How does an antibody grip a surface made largely of loops, where acidic and basic side chains lie among a few nonpolar ones? Each polar group it covers gives up water and needs a partner in return, and a charge that suits one neighbour may repel another. This is the problem posed by a site on YobA from Escherichia coli.

Target sequence: HAHLTHQYPAANAQVTAAPQAITLNFSEGVETGFSGAKITGPKNENIKTLPAKRNEQDQKQLIVPLADSLKPGTYTVDWHVVSVDGHKTKGHYTFSVK

Starting antibody Fv: VH: QVQLVQSGAEVKKPGASVKVSCKAFGYTFTDYAIHWVRQAPGQGLEWVGWIIPEDGRTRYAQKFQGRVTMTRDTSISTAYMELSRLRSDDTAVYYCARVASDIPGSALLYWGQGTMVTVSS VL: DIQMTQSPSSVSASVGDRVTIACQASQSIDDDLNWYQQRPGKAPQLLIYKASNLLSGVPSRFSGSGSGTDFTLTINSLQPEDFATYYCQQDYSTPWTFGGGTKLEIK

Structure prediction before any mutation:
Amino acid sequence: HAHLTHQYPAANAQVTAAPQAITLNFSEGVETGFSGAKITGPKNENIKTLPAKRNEQDQKQLIVPLADSLKPGTYTVDWHVVSVDGHKTKGHYTFSVK
Amino acid sequence: QVQLVQSGAEVKKPGASVKVSCKAFGYTFTDYAIHWVRQAPGQGLEWVGWIIPEDGRTRYAQKFQGRVTMTRDTSISTAYMELSRLRSDDTAVYYCARVASDIPGSALLYWGQGTMVTVSS
Amino acid sequence: DIQMTQSPSSVSASVGDRVTIACQASQSIDDDLNWYQQRPGKAPQLLIYKASNLLSGVPSRFSGSGSGTDFTLTINSLQPEDFATYYCQQDYSTPWTFGGGTKLEIK
């Protein structure tokens, strides 16, 4: 089973520069076609993302590009992945933009 | 306690299809993917793909895409692998397998006994 | 796809010998490398997971090492039951791939 080991922005972090993408690192490799994240903004709005992709040099890192710059506020990330062995896991965390 | 039991040997002609079954015992079938691995006589091991029994989603090695179909019947805890348009180099033992549950990673711990598929004219 | 190159393809050895089998990945796979033993007519059996972890019940004469691209399986003081074929396998990314195997034969 894949579990989240690291993320950018980090859980509960306050970042001063709006990120260009959400990155999620896992304990196992992930299948990009069955993996992704939903991002909810401070006004409970759905944040537009581009298709998730896997880092070419790190099969355990999922990259979720953001379509637009994030405004100040708190964001919720709901992620779900299928590992390379066919197991599903999910979780959530928050981060803030100043 | 975990056991995978496969269907019996098959002899097929080129161009035919074969469907191998794998019945699971000793665990909740929908909790783990079933992997398929084949081995030609005197040759090494080759991963074919996996199926997620809960929802039926599959992942196939590119070499088999378009010829392999994996399915399952959750009511009888059974997974299936069907290979079509058989050729002589598909002659192999086909194994089903499942990952270990109590160790890190994705090592294949539980293996079926294997099903010999012979393709000859 | 990640190619796994295993060497040697065969080894002749005597009971009591030490044998080392090498496995090289075409790209880094971290420690996502497993070793299997296969006796004739039988399914593969797991020996080592995550490069260096011995599965419970496997004799301590087996050990694994390595990370990244270069891995080894070592068998100390061979026993008669160790004469079999050994495979490495990466589970880092699909398609999962195996080494070509090393047949260990009695001398």

All structures and binding outcomes here are computer predictions, not measurements. Numbering runs sequentially along each chain, not by an antibody scheme. Binder residues are marked heavy or light; all others belong to the target. Each round mutates the template, the best design so far, and is compared with it.

## Round 1

Do heavy A33S and light Y92Q damage the interface?

Result: No, predicted binding holds, and the template stays. Heavy S33 still touches target G86 and adds a hydrogen bond to the D85 backbone. Light Q92 loses the tyrosine's packing against Q59 and K60 and its bond to the Q59 backbone. Gains and losses may cancel.

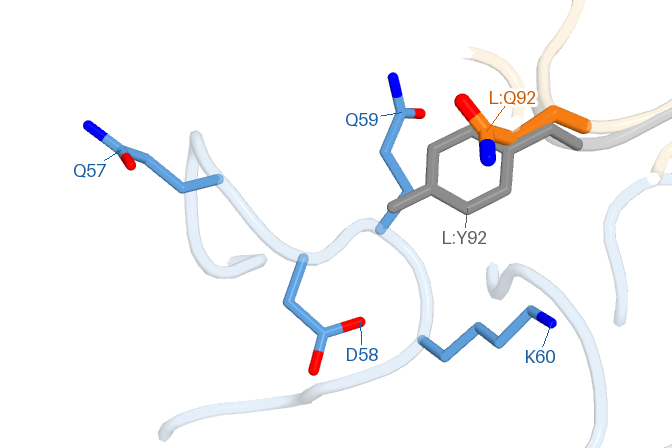
Light Y92Q beside target Q57, D58, Q59 and K60, with the old side chain gray, the new one orange and target residues blue. Throughout, dashed lines are the polar contacts of just the one model drawn; the description keeps to bonds found in a majority of the models.

## Round 2

Can heavy H35N be regarded as beneficial for engaging the target?

Result: No, it is predicted to be severely detrimental. The histidine rests against target D85 and hydrogen-bonds to its backbone. Asparagine may be too short to fill that space, but the variant cannot be placed reliably, so its contacts are unknown.

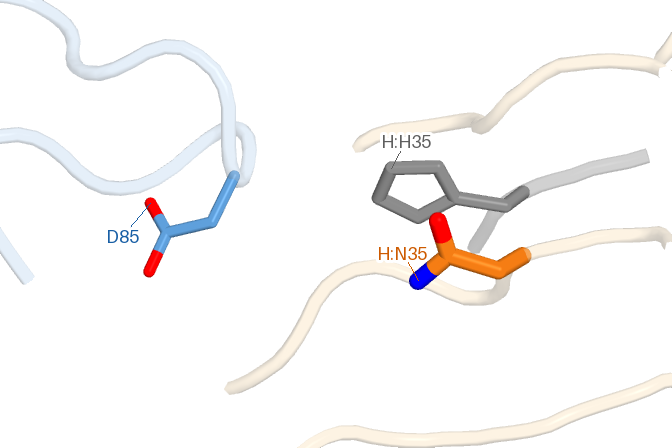
Heavy H35N beside target D85.

## Round 3

Which way does affinity move with heavy R57L and heavy T58I?

Result: Upward, by prediction, and both mutations enter the template. Heavy L57 keeps the arginine's contact with target F34 while removing a positive charge near K88. Heavy position 58 only grazes F34 before and after. Relief of repulsion is a plausible cause, though neither mutation is tested alone.

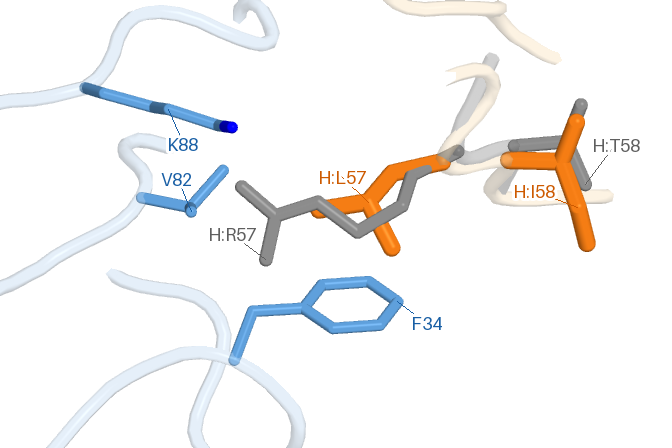
Heavy R57L and T58I with target F34, V82 and K88.

## Round 4

With light S93L, does the binder become less sticky toward the target?

Result: No, it is predicted to become stickier, and the mutation is carried forward. The small serine in CDR-L3 hardly reaches the target, whereas leucine settles against R54 and Q59. It probably exploits the hydrocarbon stems that even these polar side chains possess.

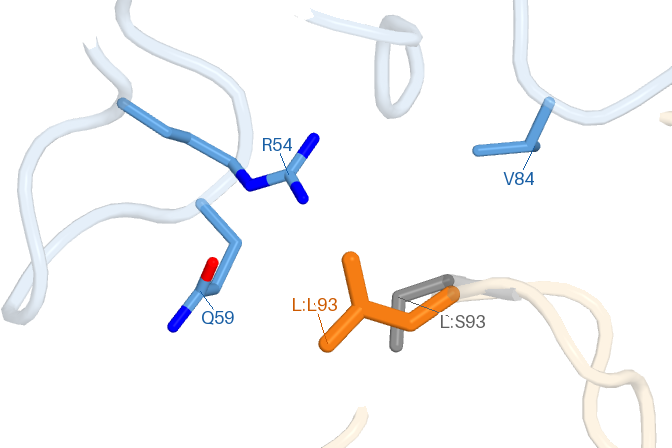
Light S93L with target R54, Q59 and V84.

## Round 5

Does light L93Y give the target a stronger partner than the template?

Result: No, a weaker one is predicted, so leucine stays. Tyrosine still lies against target R54 and Q59 and adds a hydrogen bond to R54. These contacts do not explain the decline, though the rigid ring may fit less comfortably.

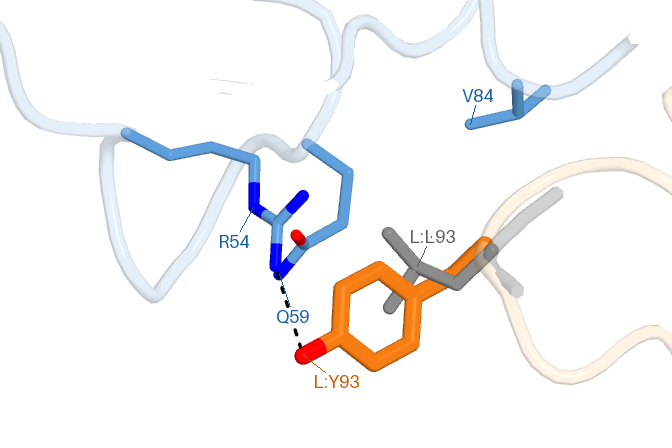
Light L93Y with target R54, Q59 and V84.

## Round 6

Does heavy D55K harm the interface?

Result: Yes, predicted binding suffers greatly. A salt bridge to target K88 gives way to two positive charges side by side, and neighbouring heavy E54 loses its own bridge to K88. Repulsion probably unsettles this acidic stretch of CDR-H2.

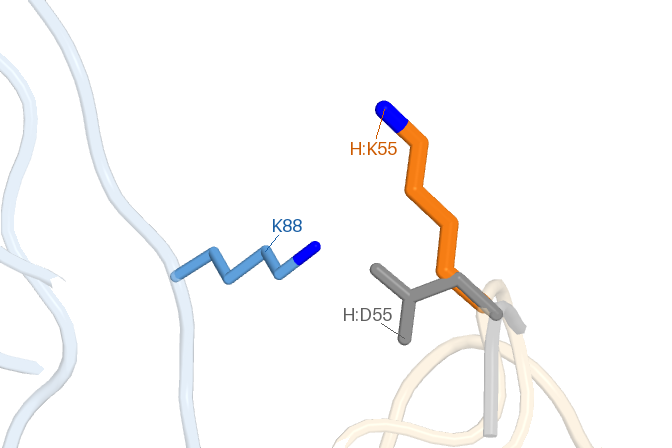
Heavy D55K beside target K88.

## Round 7

Are heavy I52V and light W96F beneficial together?

Result: No, they are inconsequential in the prediction and are not kept. Heavy V52 retains target G86 but no longer reaches K88, while light F96 covers V84 and D85 as tryptophan does. Heavy H35 also loses its bond to the D85 backbone, suggesting that this bond alone does not explain round 2.

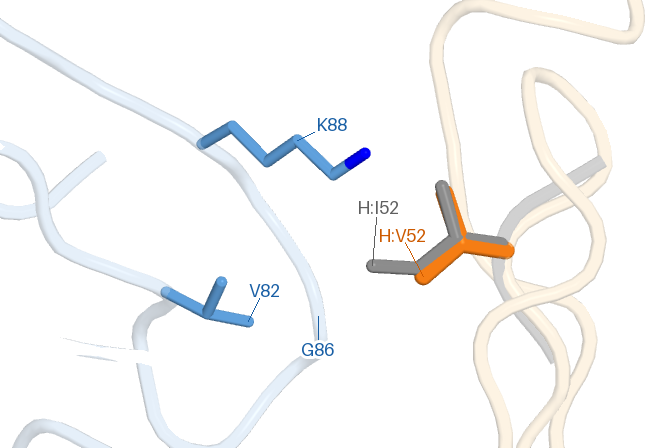
Heavy I52V with target V82, G86 and K88.

## Round 8

In which direction does light D30S move affinity?

Result: Nowhere; computed affinity stays about level, and the template is unchanged. Serine gives up the aspartate's salt bridge to target K60. Light D32 also pairs with that lysine, which may make the lost bridge dispensable.

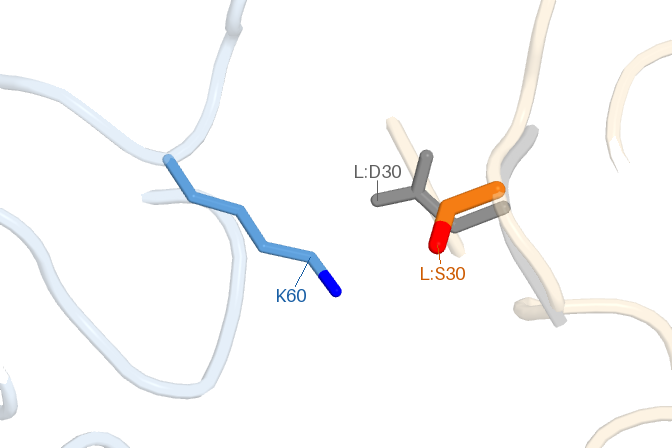
Light D30S beside target K60.

## Round 9

Do heavy D31L and heavy I52T make the binder less sticky?

Result: Yes, far less sticky, as modelled. Heavy position 31 only brushes target H87 either way. Heavy T52 keeps G86 but loses K88, and the salt bridge from heavy E54 to K88 disappears. Since valine is tolerated in round 7, threonine's polarity may be at fault, but heavy D31L could also contribute.

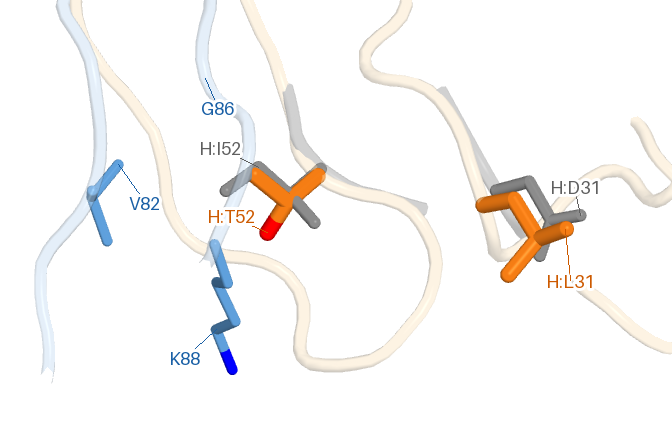
Heavy I52T and D31L with target V82, G86 and K88.

## Round 10

Do heavy V99K and light W96V offer the target a stronger partner?

Result: No, a far weaker one is predicted. Heavy K99 forms a salt bridge with target D85, which the original valine scarcely reaches. However, light V96 loses the tryptophan's hold on V84 and D85, and heavy H35 and heavy W50 stop packing against D85. The missing ring, the intruding lysine or both may be responsible.

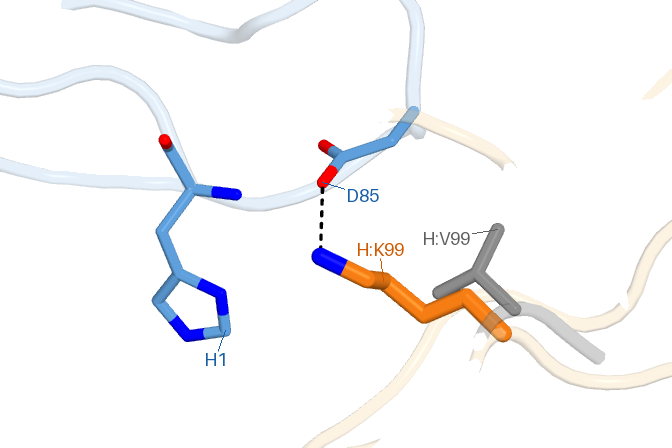
Heavy V99K with target H1 and D85.

## Round 11

Is the interface damaged by light D30W?

Result: No, binding is expected to hold, and the template stays. The salt bridge to target K60 goes again, and the large ring only skims D58, apparently finding little to grip.

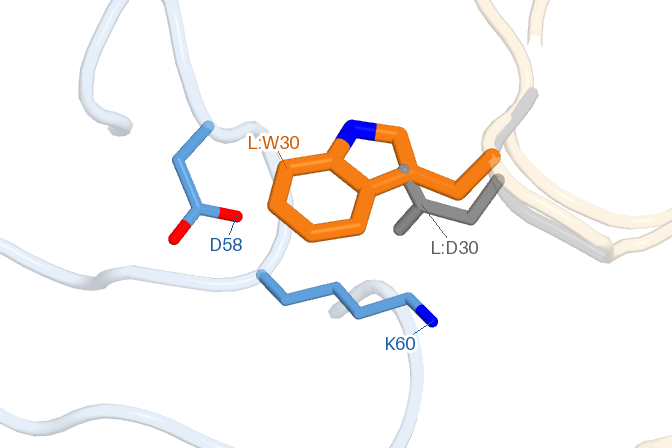
Light D30W with target D58 and K60.

## Round 12

Can light D91S be counted as beneficial?

Result: Yes, it is predicted to be beneficial and joins the template. Both side chains make only glancing contact with target V84, so contacts do not explain the gain. One possibility is that serine avoids the cost of burying a negative charge near the loop carrying target D85.

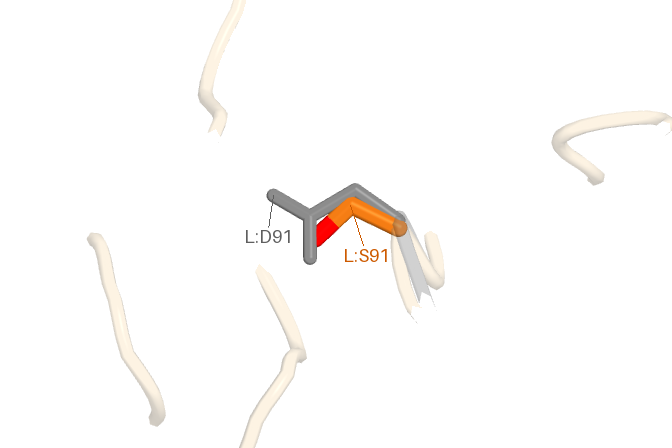
Light D91S, with no target residue close enough to be drawn.

## Round 13

Where does affinity go with heavy W50S?

Result: Steeply downward, by prediction. The tryptophan spans target F34, V82, D85 and G86 and hydrogen-bonds to the V84 backbone, whereas serine makes no lasting contact. Packing by heavy A33, heavy I52 and heavy R59 also diminishes, suggesting that the broad ring helps seat its neighbours.

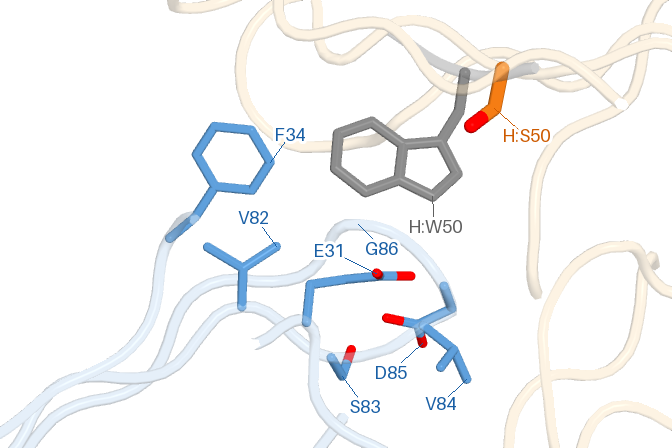
Heavy W50S with target E31, F34 and V82 through G86.

## Round 14

Is the binder less sticky with heavy Y32T?

Result: Yes, slightly less sticky in the prediction. In this template the tyrosine only grazes target H1, and threonine only grazes H87. The small cost may be indirect, as heavy R59 loses packing against E31 and light L93 against Q59.

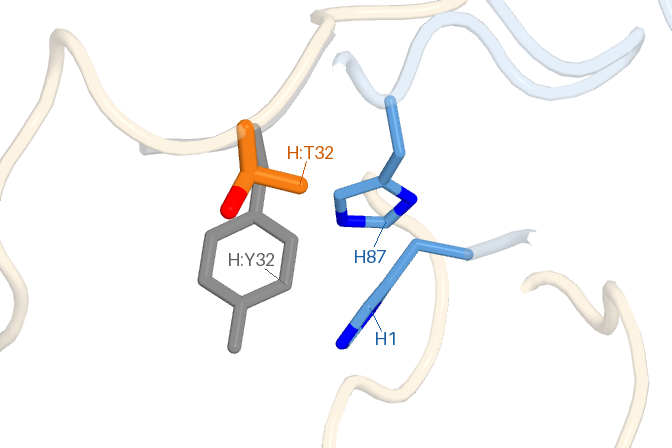
Heavy Y32T with target H1 and H87.

## Round 15

Does heavy L57M make a stronger partner for the target?

Result: No, an equivalent one is predicted, and leucine remains. Methionine keeps the contact with target F34 and also reaches K88, while heavy W50 loses touch with F34. Either uncharged, nonpolar side chain seems to suit this spot.

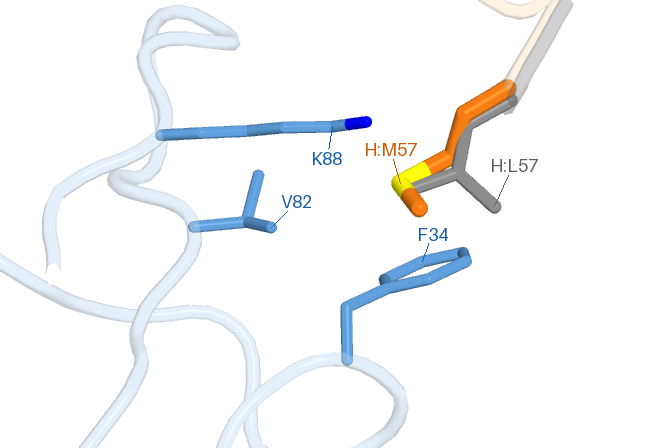
Heavy L57M with target F34, V82 and K88.

## Round 16

Do heavy S106H and light T94H damage the interface?

Result: Yes, modelled binding suffers badly. In the template, heavy S106 hydrogen-bonds to target E28 and D85, while light T94 bonds to E31 and touches V84. The variant yields no trustworthy structure. Histidine may be too bulky to replace these small hydroxyl side chains, but the two effects cannot be separated.

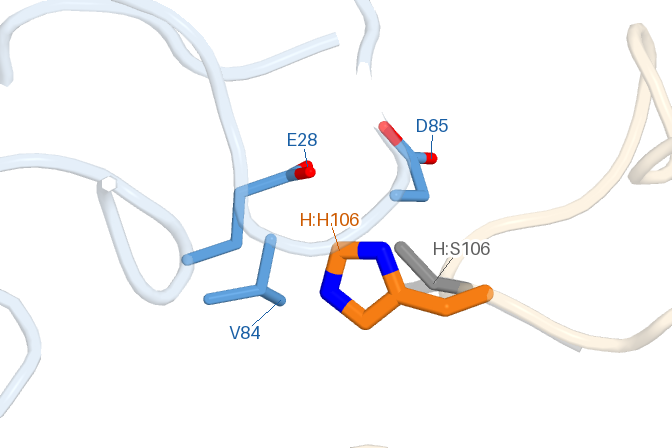
Heavy S106H with target E28, V84 and D85.

## Round 17

Is light L93Q beneficial for engaging the target?

Result: No, it is predicted to be detrimental. Glutamine keeps leucine's packing against target Q59 and adds a hydrogen bond there, but contacts elsewhere fall away, including the bond from heavy S106 to E28. As with tyrosine, an added polar bond seems a poor exchange for leucine's nonpolar shape.

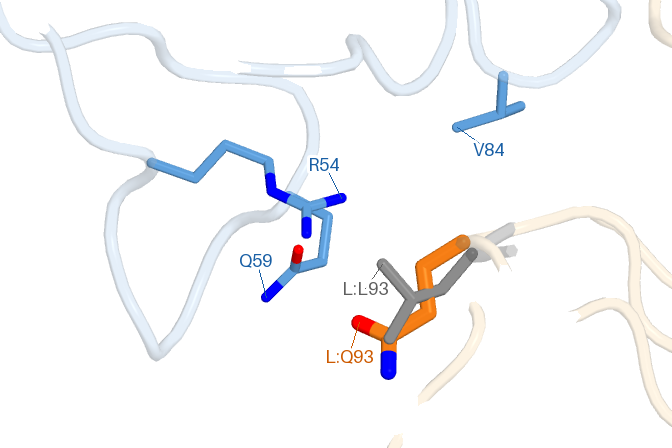
Light L93Q with target R54, Q59 and V84.

## Round 18

Which way do heavy V99R and heavy G105K shift affinity?

Result: Downward, as computed. Heavy R99 gains a salt bridge to target D85, heavy K105 merely brushes S27 and E28, and heavy S106 loses its bond to E28. The original residues hardly touch the target, so these long replacements may crowd CDR-H3, though neither is isolated.

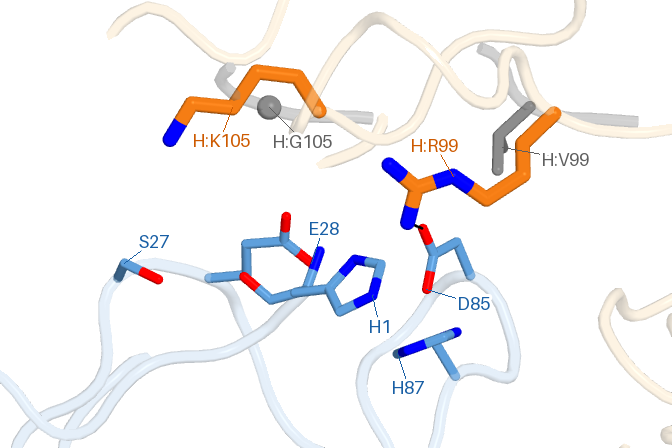
Heavy V99R and G105K with target H1, S27, E28, D85 and H87.

## Round 19

Does light D30Y give the target a stronger partner?

Result: No, a weaker one is predicted, and the template stands. Tyrosine trades the salt bridge with target K60 for a hydrogen bond to the Q57 backbone. Serine and tryptophan lose that bridge harmlessly on an earlier template, so its loss alone does not explain this decline.

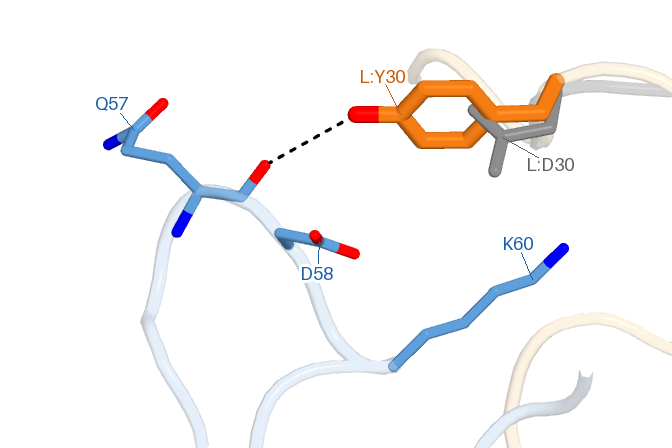
Light D30Y with target Q57, D58 and K60.

## Which design comes out best?

The best design carries heavy R57L, heavy T58I, light D91S and light S93L. It is predicted to bind far better than the start, and its interface is modelled with confidence.

Final sequence: VH: QVQLVQSGAEVKKPGASVKVSCKAFGYTFTDYAIHWVRQAPGQGLEWVGWIIPEDGLIRYAQKFQGRVTMTRDTSISTAYMELSRLRSDDTAVYYCARVASDIPGSALLYWGQGTMVTVSS VL: DIQMTQSPSSVSASVGDRVTIACQASQSIDDDLNWYQQRPGKAPQLLIYKASNLLSGVPSRFSGSGSGTDFTLTINSLQPEDFATYYCQQSYLTPWTFGGGTKLEIK

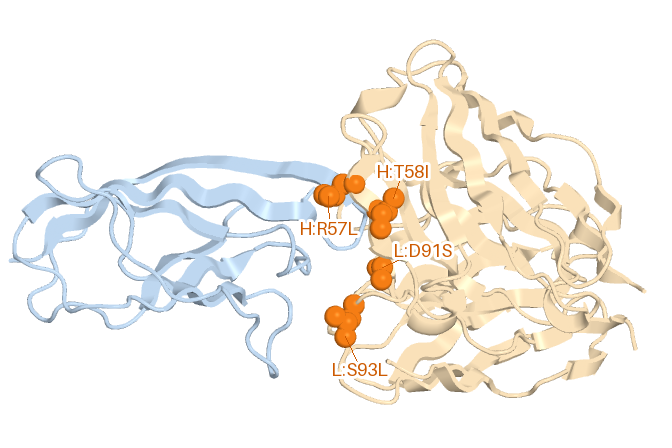
The final complex, with the target pale blue, the binder pale orange and side chains that differ from the start as orange spheres.

## What does this target want from a binder?

The predictions favor a close fit around target V82 through G86. That means a broad tryptophan at heavy 50, histidine at heavy 35 and probably an aromatic ring at light 96. Small hydroxyl side chains at heavy 106 and light 94 appear to suit the acidic E28, D85 and E31.

Around target K88, they favor acids at heavy 54 and especially heavy 55, flanked by nonpolar residues at heavy 52 and heavy 57, the latter facing F34. In CDR-L3, they prefer leucine at light 93, against Q59, and serine over aspartate at light 91. Light 30 is more permissive, although tyrosine fares worse there.

They disfavor positive charge beside K88, shrinking the central aromatic residues, and the combinations tried with long basic side chains in CDR-H3. An extra hydrogen bond or salt bridge is not enough to recommend a mutation, since several variants gain one and are still predicted to bind more weakly.